Side-chain replacements in a minibinder for a bacterial FMN-binding domain-containing protein

Target, the FMN-binding domain-containing protein (possibly one domain of it): MAAAATVLFAVADTCTAQVKMTKEEALETYFPAAQIERATAFLTDDQVHEIQQRSRSRVESHVLTYYMARKDGRFVGTAFFETQTVRTMPATYMVIVDPDTTIRAVEVMAFFEPEDYLPQSKWLGQFAAKGPADDLWLKRGIQNISGASLTAQALTEGVRRLLASYQIVVAPKVRS

Starting binder, 63 residues: MYSREAILSIVELFRRHQPRLGPEMQRKFLRVISYLMFGDDDDDGEFERRELRFLISRFLSSS

Predicted structure:
């Protein structure tokens, strides 16, 4: 009796566990009722250099796409979406940066490694309220993930790179 | 976003072939996966759609 119900739930969970959240769901969750504007920046060599210098992470593309959120005419934040190899397989994630250049959230959108390597919400929560003046280095300001240090390293590097990208590209456009 | 099935199909091709891929081909897969996840319906996905067609043609014919 109870065993039959258990089997049915196991099958349904496999497909949805890998793709956890769509861009649309994430933007609605973090910016409800906001006007979302997609923006594309074509980075100069100087901008790439400065982002790499600040983040100590390699910039792989001269094209930066991001989403600016406005509510009632006020800028309320920026979302970045990125795909990166975290161990041997890709992960996709979002970083939300508040107008004051602090991280609001980091969300894993899709994860194609075994679940044992998936960062939990508590670990991802370490980035909240941190900005460029904070220690965003693994095993220093950011606690490692036992048994998943490659995943933790890749995400931490990505967060530093995107925060630097915000500073160099987005902040000048929204400061007055 | 493309369907979850489409995304998973490309990820499976990547997993199957990944040990033999050079850095450039791995980058193509990552760009395509990113596009399938985050691409808008707008006009700037032409390059990524061409790369998607290339990966399908190259690797589905070899399976």
């Amino acid at each position: 009796m109870a065993a039959a119900a258990t089997v049915l739930f196991a099958v349904a969970d496999t497909c949805t566990a890998q793709v956890k959240m769509t861009k649309e769901e994430a933007l609605e969750t973090y910016f409800p009722a906001a006007q979302i504007e997609r923006a594309t920046a074509f980075l100069t060599d100087d901008q790439v250099h400065e982002i790499q210098q600040r983040s100590r992470s390699r910039v792989e593309s001269h094209v930066l796409t991001y989403y600016m959120a406005r509510k009632d005419g006020r800028f309320v934040g920026t979302a970045f979406f990125e795909t990166q190899t975290v161990r041997t397989m890709p992960a996709t994630y979002m970083v939300i940066v508040d107008p004051d250049t602090t991280i609001r959230a980091v969300e894993v959108m899709a994860f194609f490694e075994p679940e044992d390597y998936l960062p939990q919400s508590k670990w991802l929560g370490q980035f909240a309220a941190k900005g460029p003046a904070d220690d965003l280095w693994l095993k220093r300001g950011i606690q490692n993930i036992s048994g998943a240090s490659l995943t933790a390293q890749a995400l931490t590097e990505g967060v530093r790179r995107l925060l630097a990208s915000y500073q160099i590209v987005v902040a000048p456009k929204v400061r007055s | 976003m493309y369907s979850r099935e489409a995304i998973l199909s490309i990820v499976e091709l990547f997993r199957r072939h990944q040990p033999r891929l050079g850095p450039e081909m791995q980058r193509k897969f990552l760009r395509v996966i990113s596009y399938l996840m985050f691409g808008d319906d707008d006009d700037d996905g032409e390059f990524e759609r061409r790369e998607l067609r290339f990966l399908i043609s190259r690797f589905l014919s070899s399976s």

The site combines nonpolar target residues, including V19, F81, M89, P90, M109 and F112, with the positively charged K23 and R38. The binder's first two helices cover the nonpolar surface, and the loop after helix 2 meets the charges.

All structures and outcomes here are model predictions, plausible but untested by experiment. Each variant is built from and compared with the template, the best design so far.

What does M1S/L8E/F14Y do?

Prediction: The modelled interface deteriorates. The binder shifts, with S1 losing target V19 and T22, and Y14 losing target P90. Binder E8 trades packing against target F112 for a hydrogen bond to the target V19 backbone.

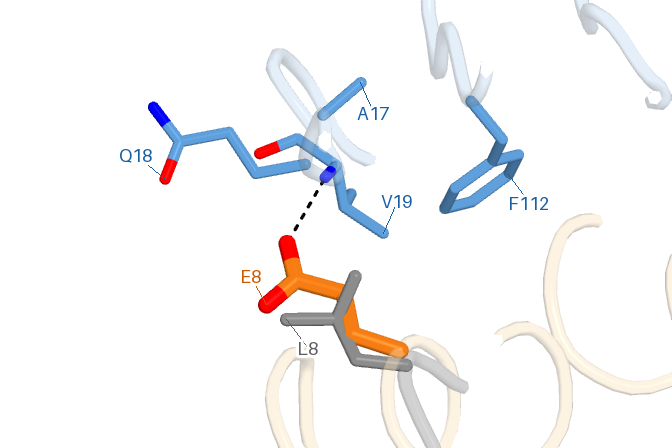
L8E near target V19 and F112, with the old binder overlaid on the new pose, the old side chain gray, the new orange and target residues blue. The close-ups each come from a single predicted structure, whose polar contacts are dashed; only those that persist from model to model count as bonds in the text.

How does R4E/D44V fare?

Prediction: It comes out behind. Binder E4 still lies against target V19, while V44 loses a marginal contact with target R38. Elsewhere, binder M1, S34 and M37 each lose an interaction, suggesting effects beyond the replaced positions.

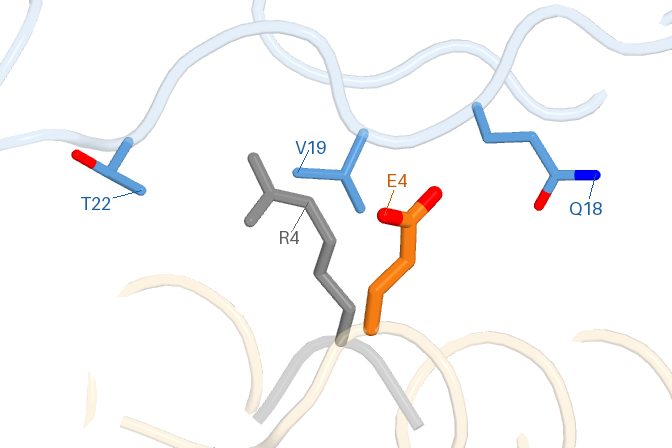
R4E beside target Q18, V19 and T22.

What follows from Q18N/I33D/F38W?

Prediction: A large predicted loss, with no reliable pose. In the template, binder F38 rests against target F81, T92 and M109, and binder I33 grazes target T83 and P90. Added bulk and charge on helix 2 may suit this uncharged surface poorly.

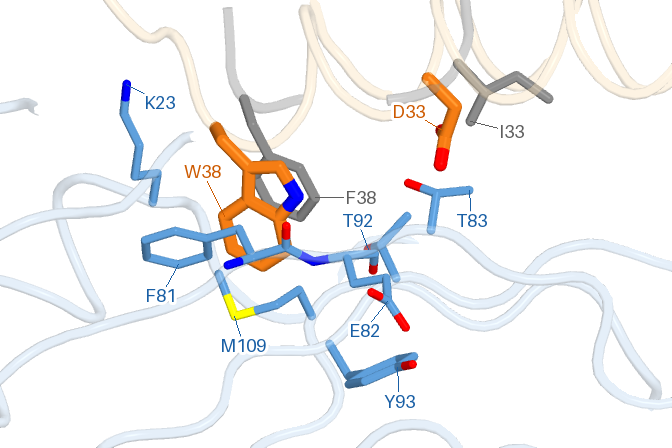
F38W and I33D overlaid on the earlier pose, near target F81, T83 and M109.

What about R15V/G39N?

Prediction: Predicted binding is much weaker, and the binder's placement becomes uncertain. Valine may be too short to reach target M89 as binder R15 does, and replacing glycine near target K23 may restrict the binder's loop.

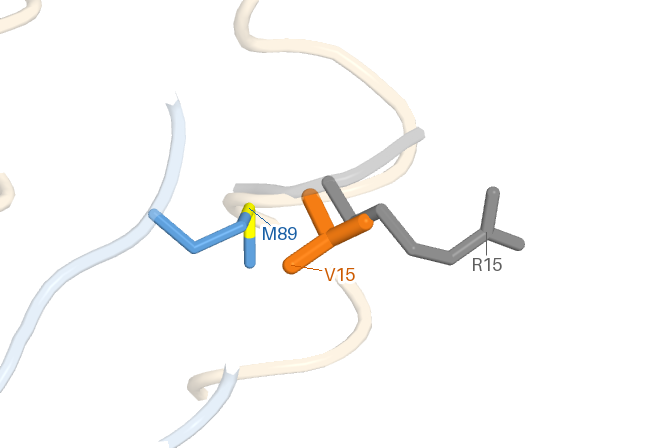
R15V overlaid on the earlier pose, beside target M89.

How does R27K, in helix 2, compare?

Prediction: Predicted binding is reduced, and no dependable pose emerges. Binder R27 only brushes target E60 and lysine keeps its charge, so the contacts do not explain this.

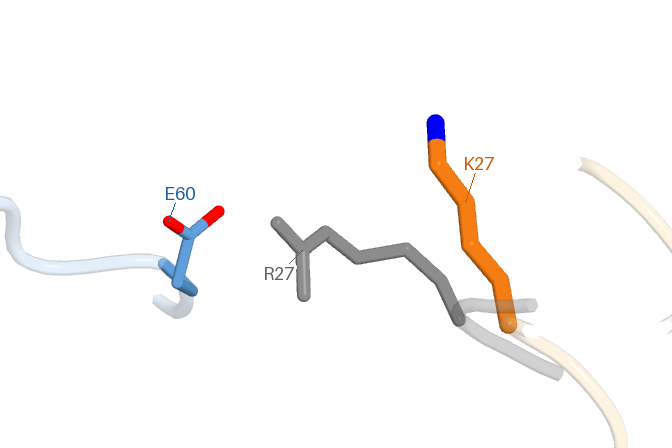
R27K beside target E60.

What does R4M/F38V do?

Prediction: The modelled interface improves, and this becomes the template. Binder M4 packs against target C15 as well as V19. Binder V38 gives up target T92 but keeps F81 and M109, adding packing against target K23 and a backbone hydrogen bond to target Y67. Binder D42 gains a salt bridge to target R38. The smaller valine may let the loop settle, though either replacement could supply the gain.

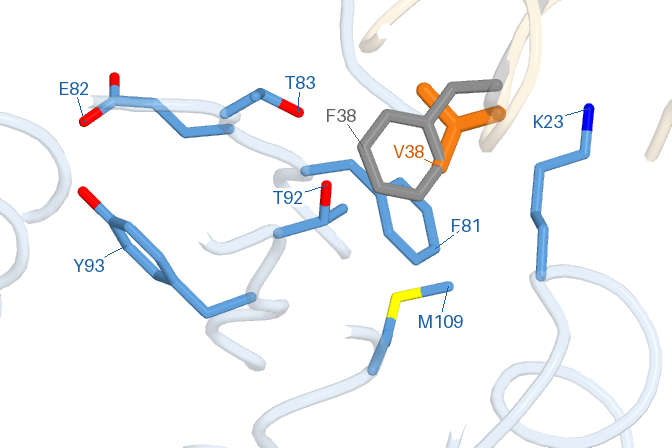
F38V among target K23, F81, T92 and M109.

What happens with M1K/D40V/D42E?

Prediction: It falls far behind, without a trustworthy pose. In the template, binder M1 touches target T22, and D42 pairs with target R38. Binder D40 forms salt bridges with target K23 and R38 and a hydrogen bond with target Y67. Valine's side chain can form none of these bonds, which probably contributes.

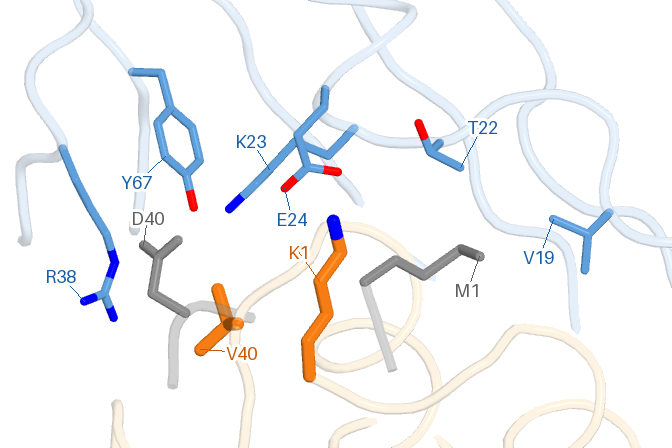
D40V and M1K overlaid on the earlier pose, near target T22, K23, R38 and Y67.

How does H17I, in helix 1, fare?

Prediction: Predicted binding is greatly reduced, and the pose is uncertain. Binder H17 has no consistent target contact, so the interface offers no explanation.

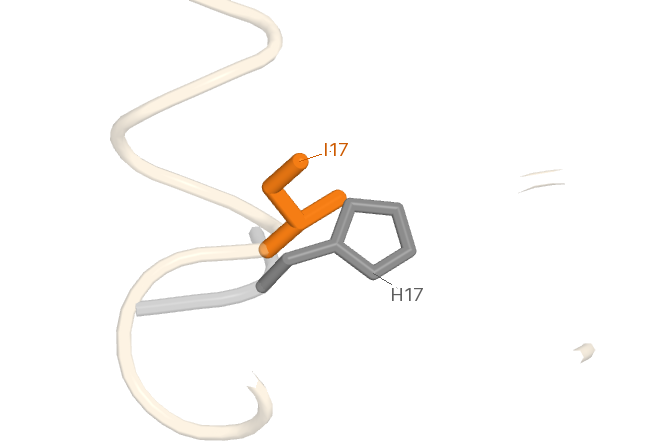
H17I overlaid on the earlier pose, with no target residue close enough to draw.

What follows from I7F/R15M?

Prediction: The modelled interface deteriorates sharply, leaving no clear placement. Phenylalanine adds bulk where binder I7 skims target F112, and methionine removes the charge of binder R15, which lies against target M89. Either could be responsible.

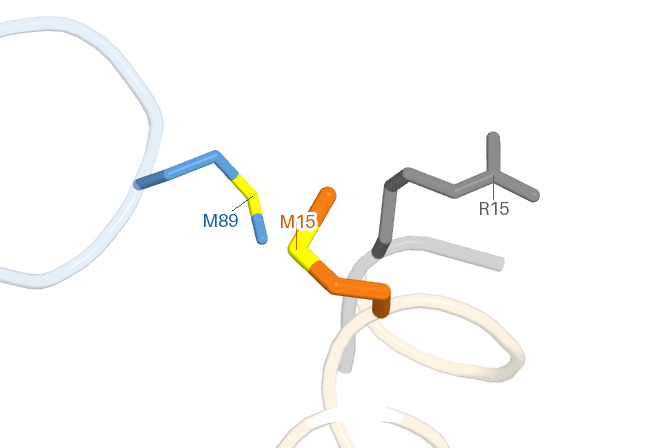
R15M overlaid on the earlier pose, beside target M89.

What about L8W/Q18R?

Prediction: A large predicted loss, with the pose unresolved. In the template, binder L8 packs against target C15, where tryptophan may be too large. Binder Q18, also replaced, hydrogen-bonds to the target T88 backbone.

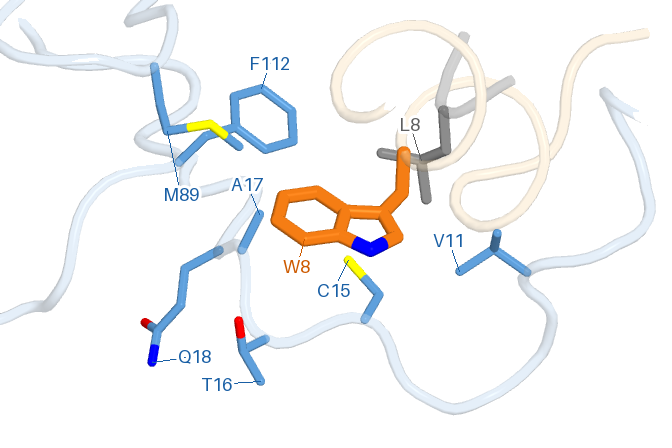
L8W near target C15, Q18 and F112.

How does Q18R/L30V/D43E compare?

Prediction: It comes out ahead, and all three replacements are kept. Binder R18 packs against target T88 in place of the hydrogen bond, V30 reaches target T83 as well as P90, and position 43 stays off the target. Binder I33 now rests on target P90, and binder R15 hydrogen-bonds to target Q18 and the F112 backbone. These gains apparently outweigh the lost contacts of binder V38 with target Y67 and binder D44 with target R38. Since Q18R is tolerated here, L8W is the likelier cause of the preceding loss.

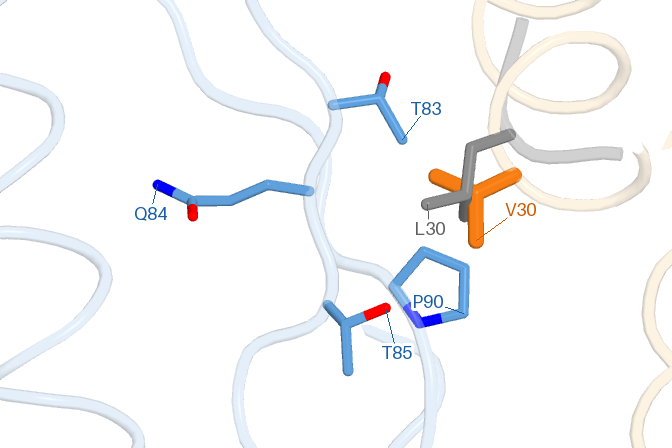
L30V near target T83, Q84, T85 and P90.

What does M4Y/R15I/R18S do?

Prediction: Predicted binding is far weaker, with no reliable placement. The three outgoing helix 1 residues pack against target V19, M89 and T88, respectively. Isoleucine also cannot reproduce the side-chain hydrogen bonding of binder R15, a plausible part of the cost.

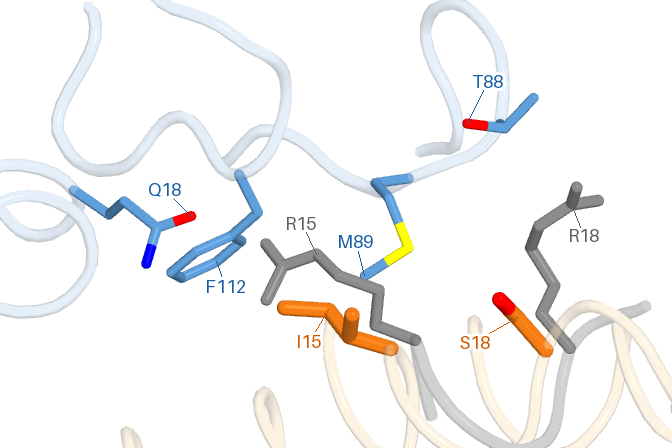
R15I and R18S overlaid on the earlier pose, near target Q18, T88, M89 and F112.

What happens with S34G, in helix 2?

Prediction: A predicted gain, and G34 joins the template. Serine's hydrogen bond and packing with target T83 give way to a glancing contact, while binder V30 gains target Q84. Removing the side chain may let the helix fit this strand more closely.

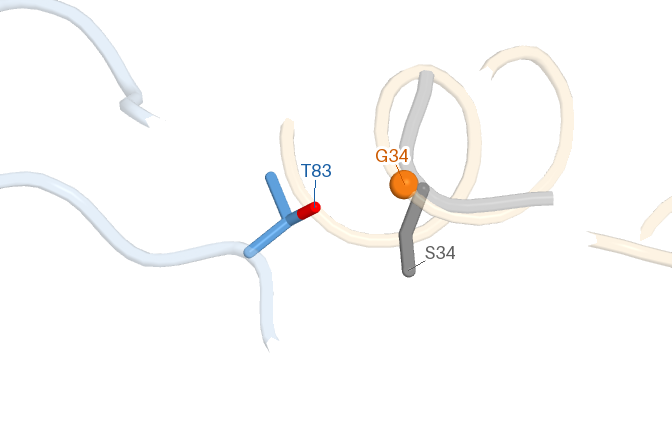
S34G beside target T83.

How does E5W/V30S fare?

Prediction: It comes out far behind. Binder W5 makes new contacts with target L8 and A12, but S30 only grazes target T83, T85 and P90. Losing valine's nonpolar packing probably costs more than tryptophan adds.

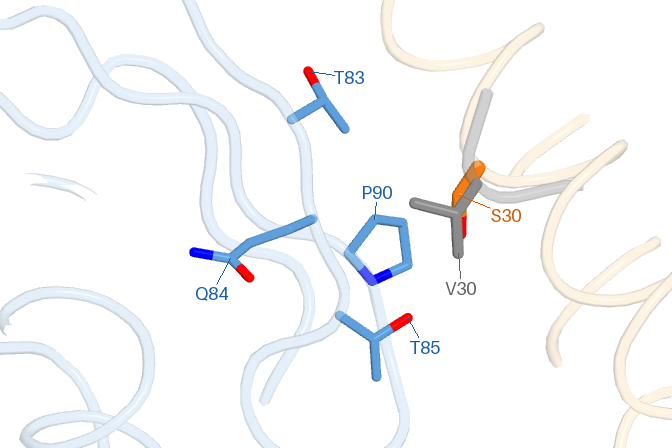
V30S near target T83, Q84, T85 and P90.

What follows from M4R/G34S/L52A?

Prediction: The modelled interface deteriorates greatly. The binder shifts, and R4 loses target C15 while gaining a salt bridge to target E25 and a hydrogen bond to the target V19 backbone. Binder S34 again packs against target T83 and V30 loses target Q84, consistent with glycine fitting better. Binder position 52, in helix 3, remains off the interface.

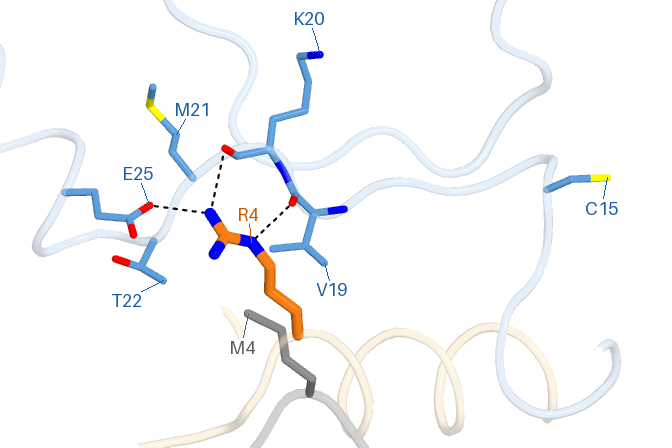
M4R near target C15, V19 and E25.

What about M1V/L8R/D40L?

Prediction: Predicted binding is sharply reduced. In a shifted pose, binder V1 loses target T22, and R8 loses leucine's packing against target C15 and Q18. Binder L40 makes only a backbone hydrogen bond to target R38. Lost packing and lost salt bridges probably both matter.

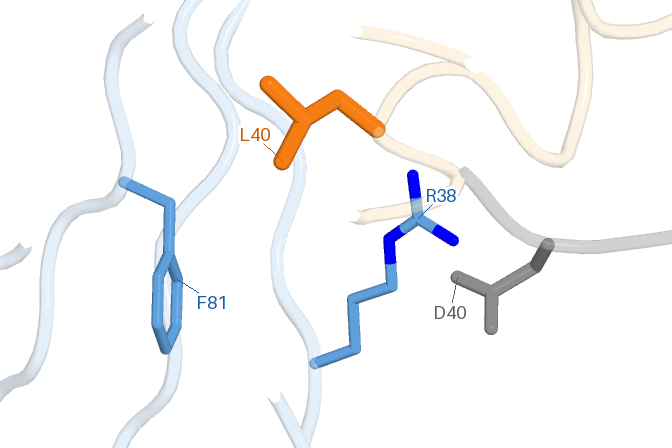
D40L near target R38 and F81, with the old binder overlaid on the new pose.

How does L8E/H17Q/V38F compare?

Prediction: A large predicted loss. Binder E8 merely brushes target C15 and T16, and position 17 still lacks a steady contact. Binder F38 packs against target T92, M109 and A110 instead of K23 and F81. The pose moves: binder R27 pairs with target E60 but nears the like-charged target R58, R15 loses its hydrogen bonds, and M37 loses target V19. Charge at binder position 8 and bulk at 38 may both unseat the helices.

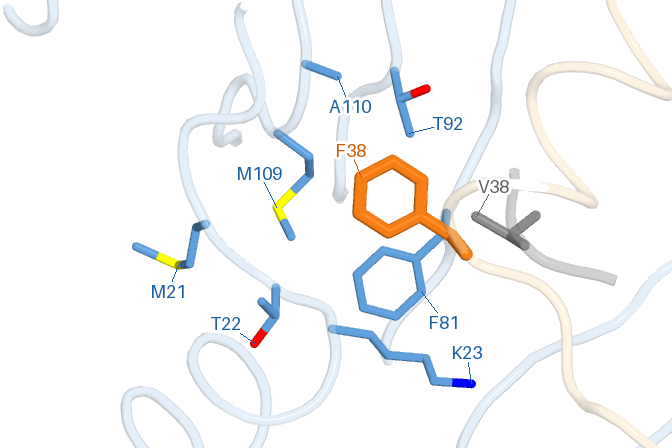
V38F among target K23, F81, T92, M109 and A110.

What does R27F/I33R/D44E do?

Prediction: Predicted binding is much weaker, and the pose is in doubt. Arginine puts a charge where binder I33 meets target P90. The longer glutamate may disturb binder D44's salt bridge to target R38 and hydrogen bond to target T40. Binder R27 has no steady contact in the template, but R27K suggests that replacing it can matter too.

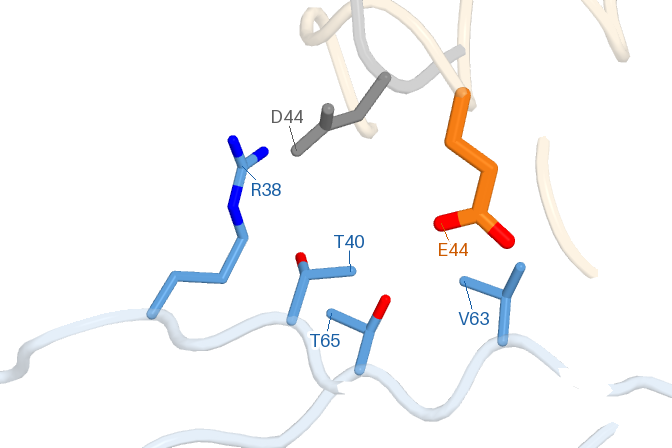
D44E overlaid on the earlier pose, near target R38 and T40.

The best design carries R4M/Q18R/L30V/S34G/F38V/D43E. It comes out far ahead of the start in the prediction, with a confidently modelled interface.

Final binder: MYSMEAILSIVELFRRHRPRLGPEMQRKFVRVIGYLMVGDDDEDGEFERRELRFLISRFLSSS

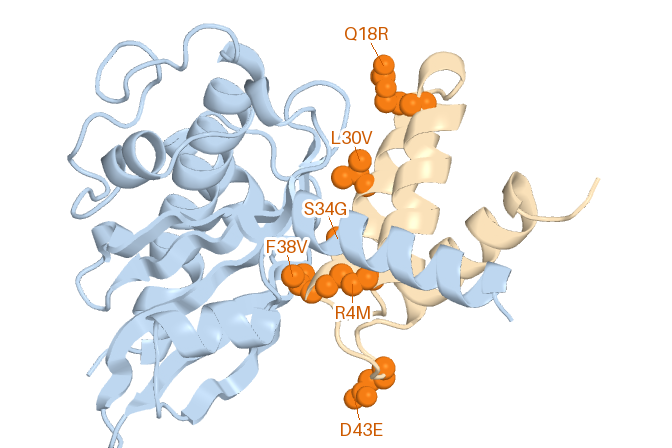
The final complex, with the target pale blue, the binder pale orange and side chains that differ from the start as orange spheres.

On binder helix 1, the predictions favor nonpolar M4 and L8 near target C15, with V11 against target F112 and F14 against target M89 and P90, although V11 is never varied. They also favor keeping binder R15, which both packs and hydrogen-bonds, and accept R18 against target T88.

On helix 2, they favor compact side chains: V30 and G34 by target T83, and V38 by target K23 and F81. Binder I33 and the unvaried M37 supply further nonpolar packing. In the following loop, the acidic D40, D42 and D44 complement target R38, with D40 also reaching target K23.

The predictions argue against charge at binder positions 8 and 33, serine at 30, aromatic bulk at 8 and 38, nonpolar residues at 40, and assuming that H17 and R27 are free to change. Only S34G, H17I and R27K are tested alone, so the other preferences are inferences from combined replacements and modelled contacts.